# Editing an antibody against an EthD domain-containing protein

The target is an EthD domain-containing protein from Paraburkholderia sacchari.

Target sequence: MFTAVILMKRKDGTTREEFLDYYRDRHGPLMVTLMKDKGLVSYEHFPLNLDAYPGLHLSPEAKEWDAVSIYTYESQQKCEECWSIPEVIVDSQNFMNQTTMITIPVDRRMVFP

Starting antibody Fv, with heavy and light chains each numbered sequentially: VH: QVQLTESGPGLVAPSQSLSITCTVSGFSLTDNSVHWVRQPPGKGLEWLVVIYVGGSKFYNSALKSRLSISKDNSKSQVFLKMNSLQTDDTAMYYCARGHVMDYWGQGTTLTVSS VL: DIELTQSPATLSVTPGDSVSLSCRASQSVAELLHWYQQKSHESPRLLIKYADELESGIPSRFSGSGSGTDFTLSINSVETEDFGMYFCQQSFGIDYTFGGGTKLEIK

Folding the sequences together gives this model.
Amino acid sequence: MFTAVILMKRKDGTTREEFLDYYRDRHGPLMVTLMKDKGLVSYEHFPLNLDAYPGLHLSPEAKEWDAVSIYTYESQQKCEECWSIPEVIVDSQNFMNQTTMITIPVDRRMVFP
Amino acid sequence: QVQLTESGPGLVAPSQSLSITCTVSGFSLTDNSVHWVRQPPGKGLEWLVVIYVGGSKFYNSALKSRLSISKDNSKSQVFLKMNSLQTDDTAMYYCARGHVMDYWGQGTTLTVSS
Amino acid sequence: DIELTQSPATLSVTPGDSVSLSCRASQSVAELLHWYQQKSHESPRLLIKYADELESGIPSRFSGSGSGTDFTLSINSVETEDFGMYFCQQSFGIDYTFGGGTKLEIK
């Protein structure tokens, strides 16, 4: 199992609404279609919701980001193969800023239940 | 039960504007996008526009200058406007649900005639 | 815009025949190619989504295949209720587009 966390900012000149709509209705379904038979195990979207929790301590840097994606693949090799698919690269350019994207490989641990 | 119902003026003179309403039931506009598609008599289908859950819009590039779309989530209604109508805008106008357009309305006929 | 070319324009068959309808895209649409049926005086009905996924409630005699630029809708043993128009549609491009349609008619 190989898990990666992706932090992303919306494409310059777009609104958060445009970003979130594309992410949900265009990008997400395309990624599933391209990857479900190529080792994708799970794919999760976490749009940032910084205004929903008044009083929660937030780092100022959190306001720079628009969403988090978490991908889990059968292996690192499967992940790299999937992310090299030309249609993945083309579609990502339609809604997000690829130059500022942060990729973070992680060890997934279920601490609770 | 998922339903979409279009309503419009039926007959309009050239150079006037079209205003049509899609009323939906069995699903929420806060969870689903809505598309407009038209079909001239005896011809194929032409996609016009989508309005997404968050209210963002993508228009058919060839028609963008003449189209506008809006919605009222609380009334379950989507509104399409098309300006500067010509006779070749005569068509059946459909609204459809979701990014794969899995449910369609019955359509409403627009005739543009002097 | 991504152009979709459907062939043949008309297909005349006898009930019980098996048929294939072609849709070719001017550039890759990955698997974001969908098929609709439209009978006379009716709204389009989704048959196949994402090239090969049968929509719920659609008979299993319908199937789809293809990826990239070349797609096929197959009907195994055509029934009398299957006559009508068939359209492909792509959702990869910013502008959604439809093919020109294939008419399936009784021979």
């Amino acid at each position: 199992m190989f898990t990666a966390v992706i932090l992303m900012k919306r494409k310059d000149g777009t609104t958060r609404e445009e970003f979130l709509d594309y992410y949900r209705d265009r990008h997400g379904p395309l990624m599933v279609t391209l990857m479900k038979d190529k080792g994708l195990v799970s794919y999760e979207h976490f749009p940032l919701n910084l205004d929903a929790y008044p009083g929660l301590h937030l780092s100022p840097e959190a306001k720079e980001w628009d969403a988090v994606s978490i991908y889990t693949y059968e292996s690192q090799q499967k992940c790299e193969e999937c992310w090299s698919i030309p249609e993945v690269i083309v579609d990502s350019q339609n809604f997000m800023n690829q130059t500022t994207m942060i990729t973070i490989p992680v060890d997934r641990r279920m601490v609770f239940p | 039960q998922v339903q979409l119902t279009e309503s419009g003026p039926g007959l309009v003179a050239p150079s006037q504007s079209l205003s049509i309403t899609c009323t939906v039931s069995g699903f929420s506009l806060t969870d689903n996008s809505v598309h407009w598609v038209r079909q001239p008599p005896g011809k194929g289908l032409e996609w016009l526009v989508v309005i997404y859950v968050g209210g963002s819009k993508f228009y058919n590039s060839a028609l963008k200058s003449r189209l506008s779309i809006s919605k009222d989530n609380s009334k379950s209604q989507v509104f399409l406007k098309m300006n500067s109508l010509q006779t070749d805008d005569t068509a059946m106008y459909y609204c459809a649900r979701g990014h794969v357009m899995d449910y369609w309305g019955q359509g409403t006929t627009l005739t543009v005639s002097s | 815009d991504i152009e979709l070319t459907q062939s043949p324009a008309t297909l005349s068959v006898t009930p019980g025949d098996s048929v294939s309808l072609s849709c070719r895209a001017s550039q890759s649409v990955a698997e974001l190619l969908h098929w609709y049926q439209q009978k006379s005086h009716e709204s389009p009905r989704l048959l196949i989504k994402y090239a090969d996924e049968l929509e719920s409630g659609i008979p299993s005699r319908f199937s789809g295949s293809g990826s990239g630029t070349d797609f096929t809708l197959s009907i195994n043993s055509v029934e009398t209720e299957d006559f009508g128009m068939y359209f492909c549609q792509q959702s990869f491009g910013i502008d959604y587009t439809f093919g020109g349609g294939t008419k399936l008619e009784i021979k």

All structures and binding effects here are model predictions, so experiments might show something different.

## 1. Heavy S56R

Heavy S56, in CDR-H2, rests against target E18 and D21 and hydrogen bonds to D21 through backbone and side chain. S56R is predicted to weaken binding greatly, so the starting design remains the current lead. No reliable complex emerges. Despite the acidic surroundings, arginine is probably too long to replace serine's close fit.

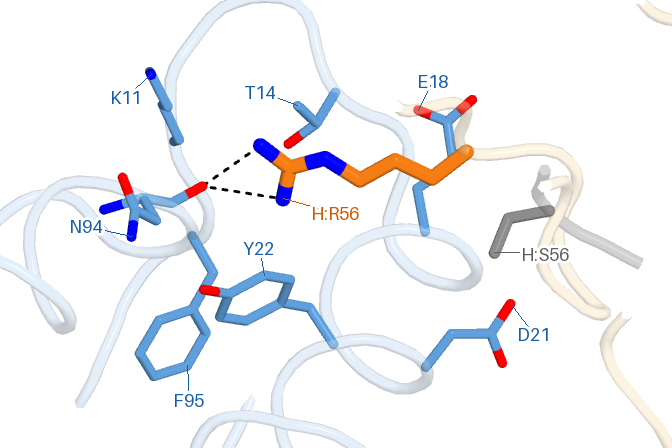
Heavy S56R near target E18, D21 and Y22, with the old side chain gray, the new one orange and target residues blue. Only one of the repeated predictions is pictured each time, with dashes for its possible hydrogen bonds; the discussion ignores those that don't recur across predictions.

## 2. Light A30K

Light A30, in CDR-L1, lies against target E87. The binding outlook for A30K is strongly negative, and the edit is dropped. Its binding geometry is uncertain. Lysine could in principle pair with glutamate, but this spot may only have room for something small.

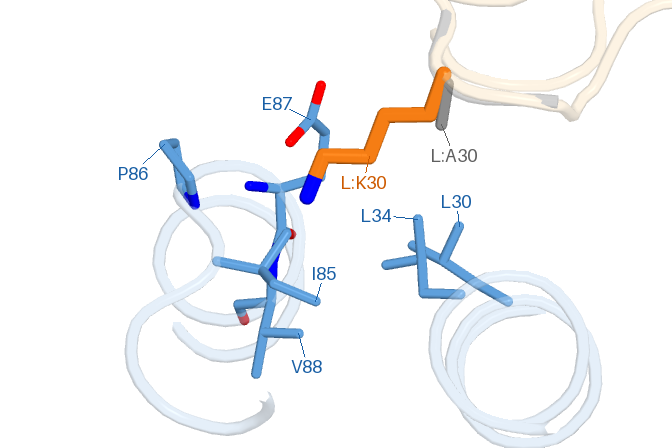
Light A30K overlaid on the earlier design's pose, near target L30, L34 and E87.

## 3. Light I94V

Light I94, in CDR-L3, only grazes target Y22, R26 and N94. I94V sharply decreases predicted affinity and is not kept. The variant cannot be placed with confidence, and such faint contacts do not explain why one methyl group matters so much.

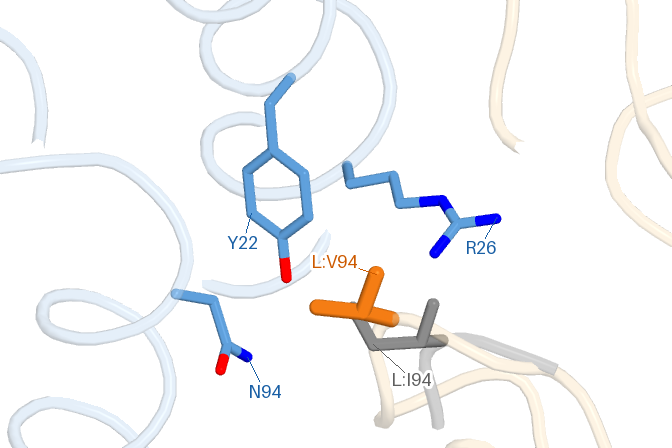
Light I94V beside target Y22, R26 and N94.

## 4. Heavy V53I and light I94T

Heavy V53, in CDR-H2, leans on target R24, while light I94 skims target Y22, R26 and N94. It would seem that V53I with I94T leaves modelled affinity far lower, and neither is retained. No dependable pose is found. Variant 3 casts suspicion on the loss of light I94, but these edits are not tested separately.

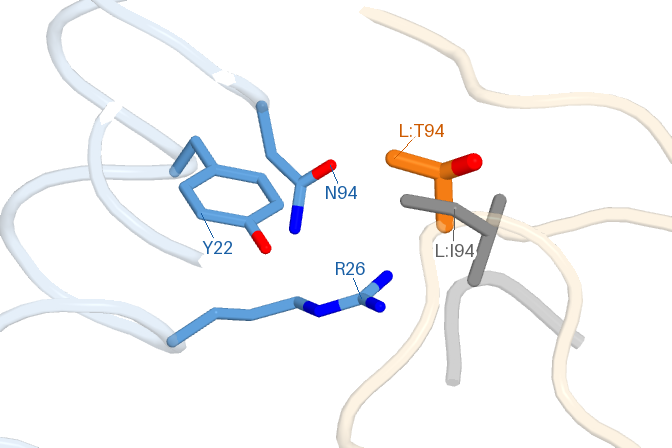
Light I94T beside target Y22, R26 and N94.

## 5. Light G93K

Light G93, in CDR-L3, hydrogen bonds through its backbone to target R26. The G93K variant, set against the current lead, is predicted to be a much weaker binder and is discarded. Its pose is unresolved. The loop may need glycine's small size or backbone freedom.

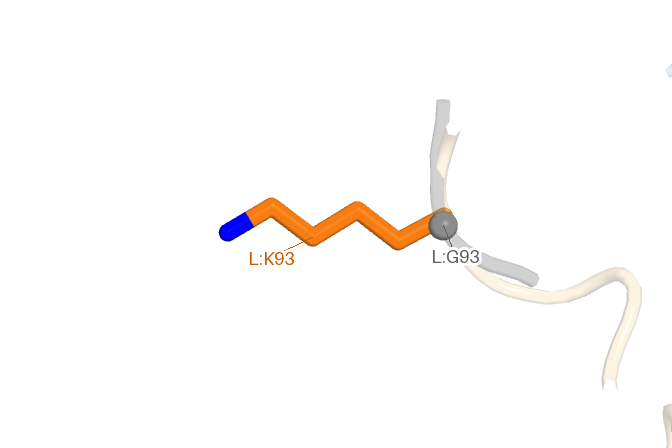
Light G93K overlaid on the earlier design's pose, with no target residue near enough to draw.

## 6. Heavy S56H

This edit again replaces the serine that touches target E18 and bonds to D21. The computed outcome of S56H is a greatly destabilized complex, so serine stays. There is no trustworthy pose to inspect. Both histidine and arginine fare badly here, suggesting a tight site suited to a small hydroxyl side chain.

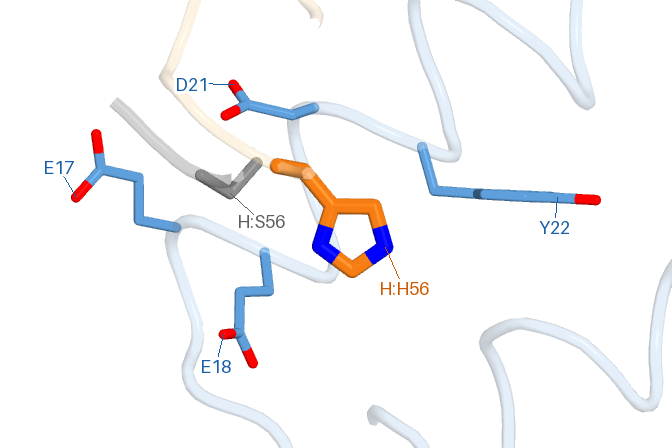
Heavy S56H among target E17, E18, D21 and Y22.

## 7. Heavy G54R

Heavy G54, in CDR-H2, offers a backbone hydrogen bond to target D21. G54R is predicted to strengthen binding greatly, and this variant becomes the current lead.

Arginine keeps that bond, adds a salt bridge to D21, and lies along target E17, L20 and D21. Elsewhere, heavy H99 gains contact with target D25, and light Y50 with target P29. This position apparently has room for a long side chain, whose hydrocarbon stem can cover the helix while its positive tip complements the acidic surface.

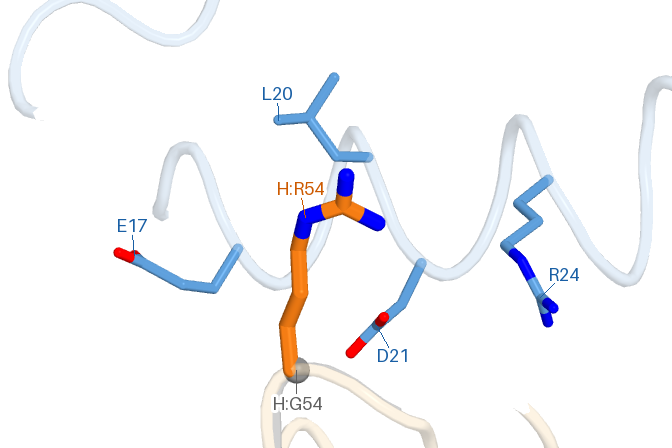
Heavy G54R with target E17, L20, D21 and R24.

## 8. Heavy F58Y

Heavy F58, in CDR-H2, sits against target Y22. The binding outlook for F58Y is likely neutral, and the current lead keeps phenylalanine. Tyrosine makes the same contact, so the ring probably does the work and the hydroxyl adds little.

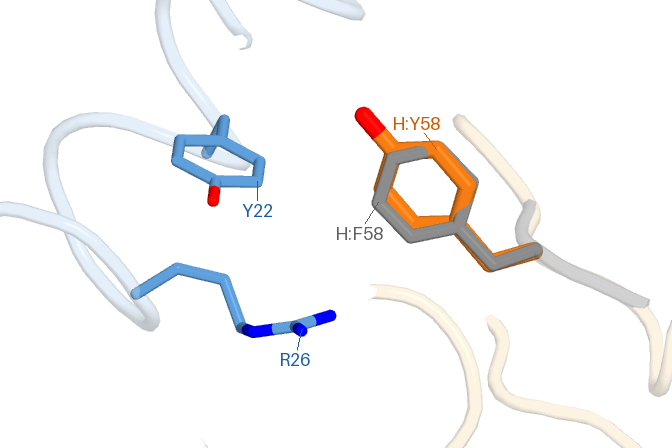
Heavy F58Y near target Y22 and R26.

## 9. Heavy V53P

Heavy V53 contacts target R24 and directly precedes the new arginine. V53P decreases predicted affinity and is set aside.

Proline only brushes target D21, R24 and D25. The heavy R54 salt bridge disappears, as do the heavy H99 and light Y50 contacts gained in variant 7. Proline's constrained backbone may reshape the loop and shift how the antibody sits.

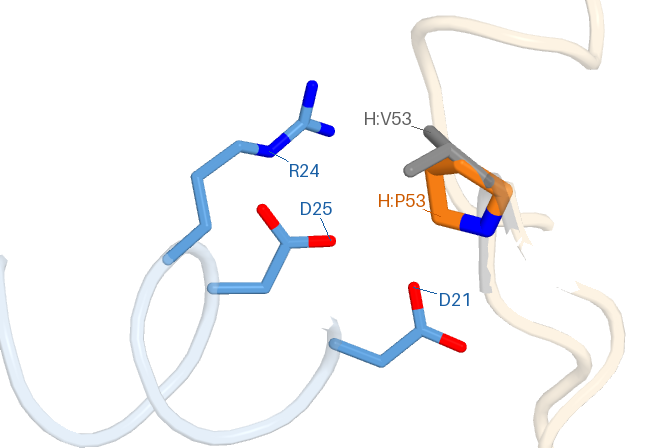
Heavy V53P near target D21, R24 and D25.

## 10. Heavy H99T and light L32M

Heavy H99, in CDR-H3, touches target D25 and P29, and light L32, in CDR-L1, touches target L30. It would seem that H99T with L32M leaves predicted affinity higher. Both edits join heavy G54R in the current lead.

Threonine trades histidine's packing for a hydrogen bond to the backbone of target D25. Methionine reaches target P29 as well as L30, and light I94 gains a backbone hydrogen bond to target R26. A compact polar residue and a flexible nonpolar one plausibly share this surface well, though neither can be credited alone.

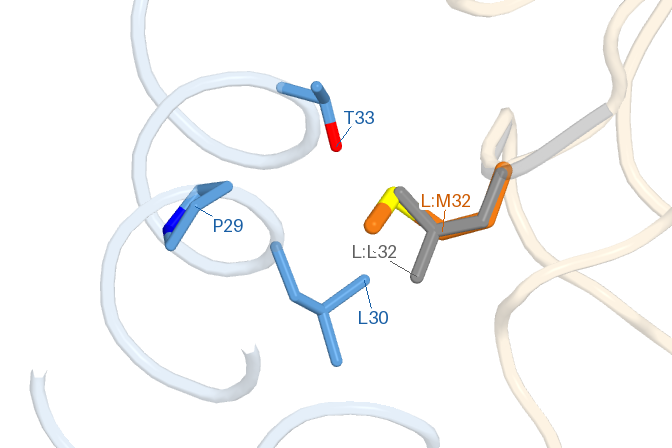
Light L32M with target P29, L30 and T33.

## 11. Heavy R54I and heavy S56H

Heavy R54 covers target E17 and L20 and forms a salt bridge with D21, to which heavy S56 also hydrogen bonds. Set against the current lead, the variant with R54I and S56H is expected to bind far more weakly and is rejected. No convincing pose results. Losing both side-chain bonds to D21 is a likely cause, although S56H was already damaging alone.

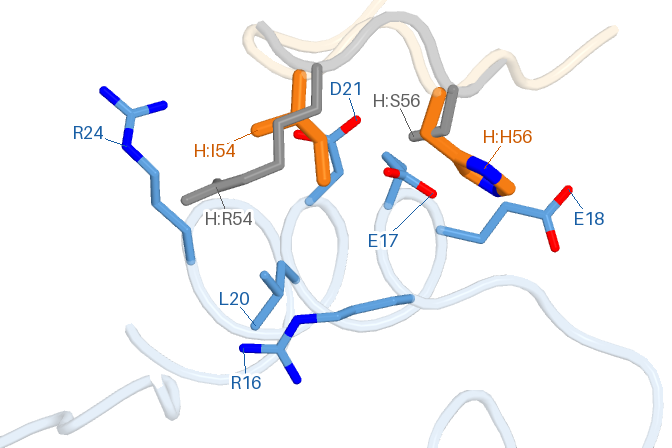
Heavy R54I and S56H overlaid on the earlier design's pose, near target E17, E18, L20 and D21.

## 12. Light G93Y

Light G93 still bonds to target R26 through its backbone. The modelled outcome of G93Y is a much less stable complex, so glycine stays.

That bond survives, and light E31 gains contact with target T33. However, light S91 loses its backbone bond to target R26, and light I94 loses its packing against target Y22 and N94. As with lysine, adding a side chain here may disturb the surrounding loop.

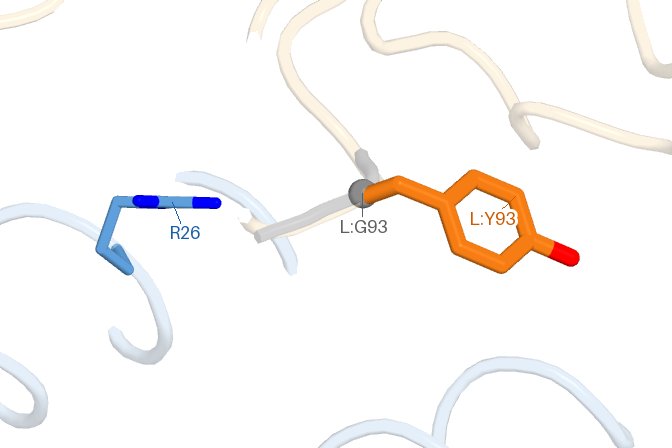
Light G93Y beside target R26.

## 13. Heavy T99N

Heavy T99 hydrogen bonds to the backbone of target D25. T99N is predicted to leave binding about unchanged, and threonine is retained. Asparagine preserves that bond while adding packing and another hydrogen bond to D25. The cost of stripping water from these polar groups may cancel the gain.

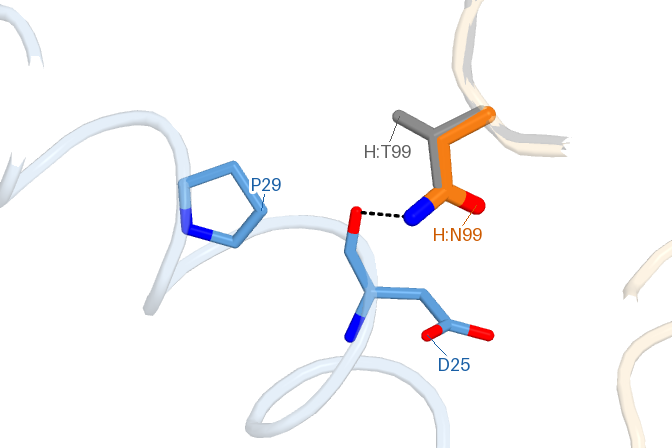
Heavy T99N near target D25 and P29.

## 14. Heavy S33I and light Y96R

Heavy S33, in CDR-H1, makes marginal contact with target D25, as light Y96, in CDR-L3, now does with target R26. The binding outlook for S33I with Y96R is strongly negative, and both are dropped.

Isoleucine packs against target D25, but the new arginine brings positive charge close to target R26. Heavy Y52 loses its hydrogen bond to R26, heavy F58 its packing on target Y22, and light F92 its packing on target V90. Hydrogen bonds do appear from heavy T99 to D25 and from the light F92 backbone to R26. Charge repulsion is a plausible cause, but the isoleucine may contribute.

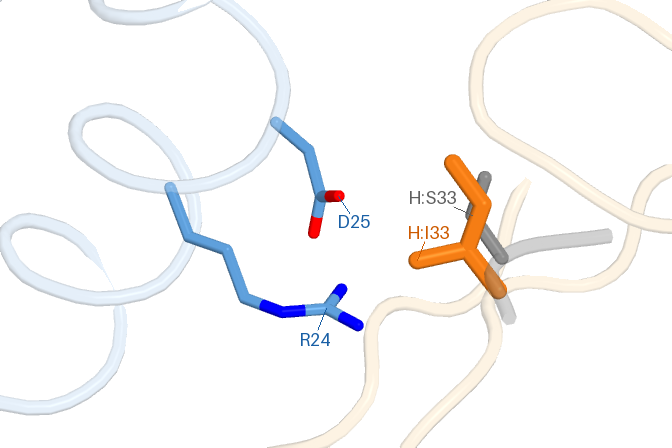
Heavy S33I near target R24 and D25.

## 15. Heavy V53A

Heavy V53 still rests on target R24. V53A does not appreciably alter predicted affinity, and the current lead keeps valine. Alanine scarcely reaches target D21 and R24, and light I94 loses its backbone bond to target R26. Valine's packing thus seems dispensable, which supports a backbone explanation for the proline result.

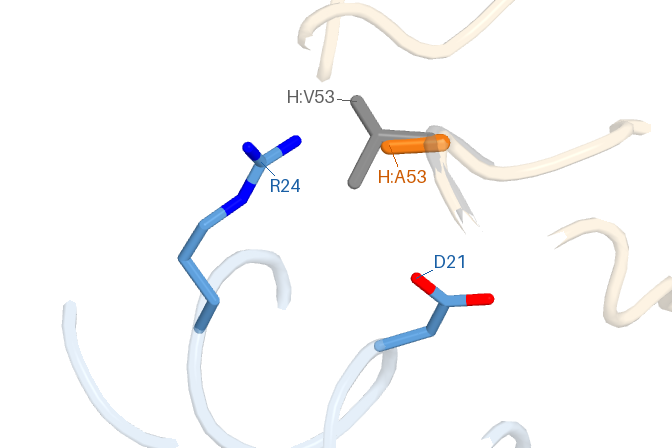
Heavy V53A near target D21 and R24.

## 16. Light M32W

Light M32 lies across target P29 and L30. It would seem that M32W leaves computed affinity far lower, so methionine stays.

Tryptophan touches target R26, P29, L30 and T33 and hydrogen bonds to T33. Light E31 also gains contact with T33, and the light F92 backbone bonds to R26. Yet light Y50 loses target T33, light I94 loses target Y22, and the salt bridge from light E53 to target K36 breaks. The rigid ring probably makes its contacts by displacing its neighbors.

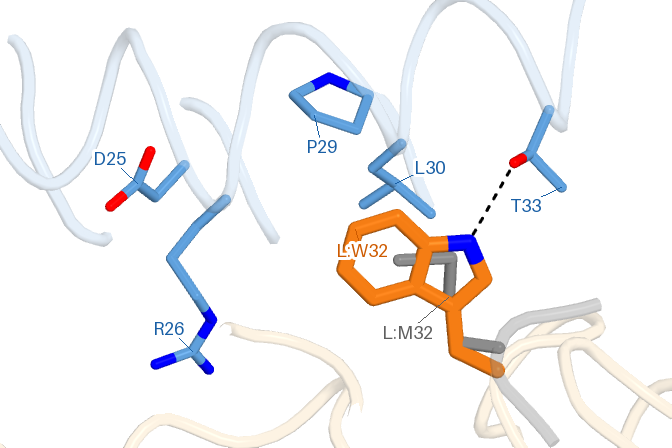
Light M32W among target R26, P29, L30 and T33.

## The final design and what the target wants

The best design is variant 10, carrying heavy G54R, heavy H99T and light L32M. It is predicted to bind far better than the start, with a confidently modelled interface.

Final sequences: VH: QVQLTESGPGLVAPSQSLSITCTVSGFSLTDNSVHWVRQPPGKGLEWLVVIYVRGSKFYNSALKSRLSISKDNSKSQVFLKMNSLQTDDTAMYYCARGTVMDYWGQGTTLTVSS VL: DIELTQSPATLSVTPGDSVSLSCRASQSVAEMLHWYQQKSHESPRLLIKYADELESGIPSRFSGSGSGTDFTLSINSVETEDFGMYFCQQSFGIDYTFGGGTKLEIK

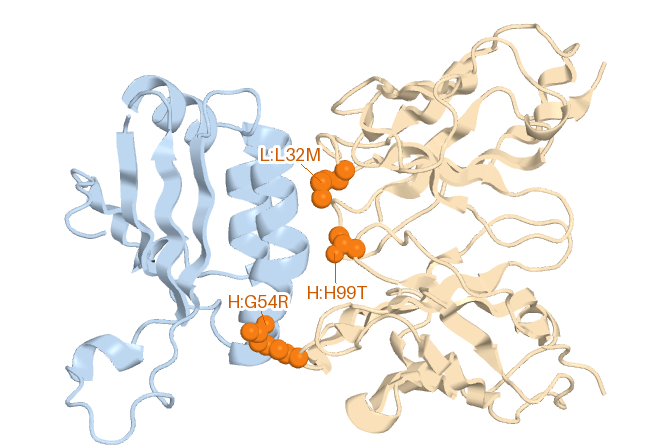
The final complex, with the target pale blue, the binder pale orange and side chains that differ from the start as orange spheres.

Around target D21, the predictions favor arginine at heavy 54 and a small serine at heavy 56. Target Y22 accepts either phenylalanine or tyrosine at heavy 58. Target R26 is held by heavy Y52 and the CDR-L3 backbone, where glycine at light 93 and isoleucine at light 94 are preferred. Across target D25, P29 and L30, the favored combination is threonine or asparagine at heavy 99 with flexible methionine at light 32.

The predictions argue against bulky residues at heavy 56 or light 93, lysine at light 30, tryptophan at light 32 and shortening light I94. Heavy 53 tolerates alanine, but proline is disfavored. Positive charge beside target R26 is probably best avoided too. Added contacts appear to help only when the existing fit survives them.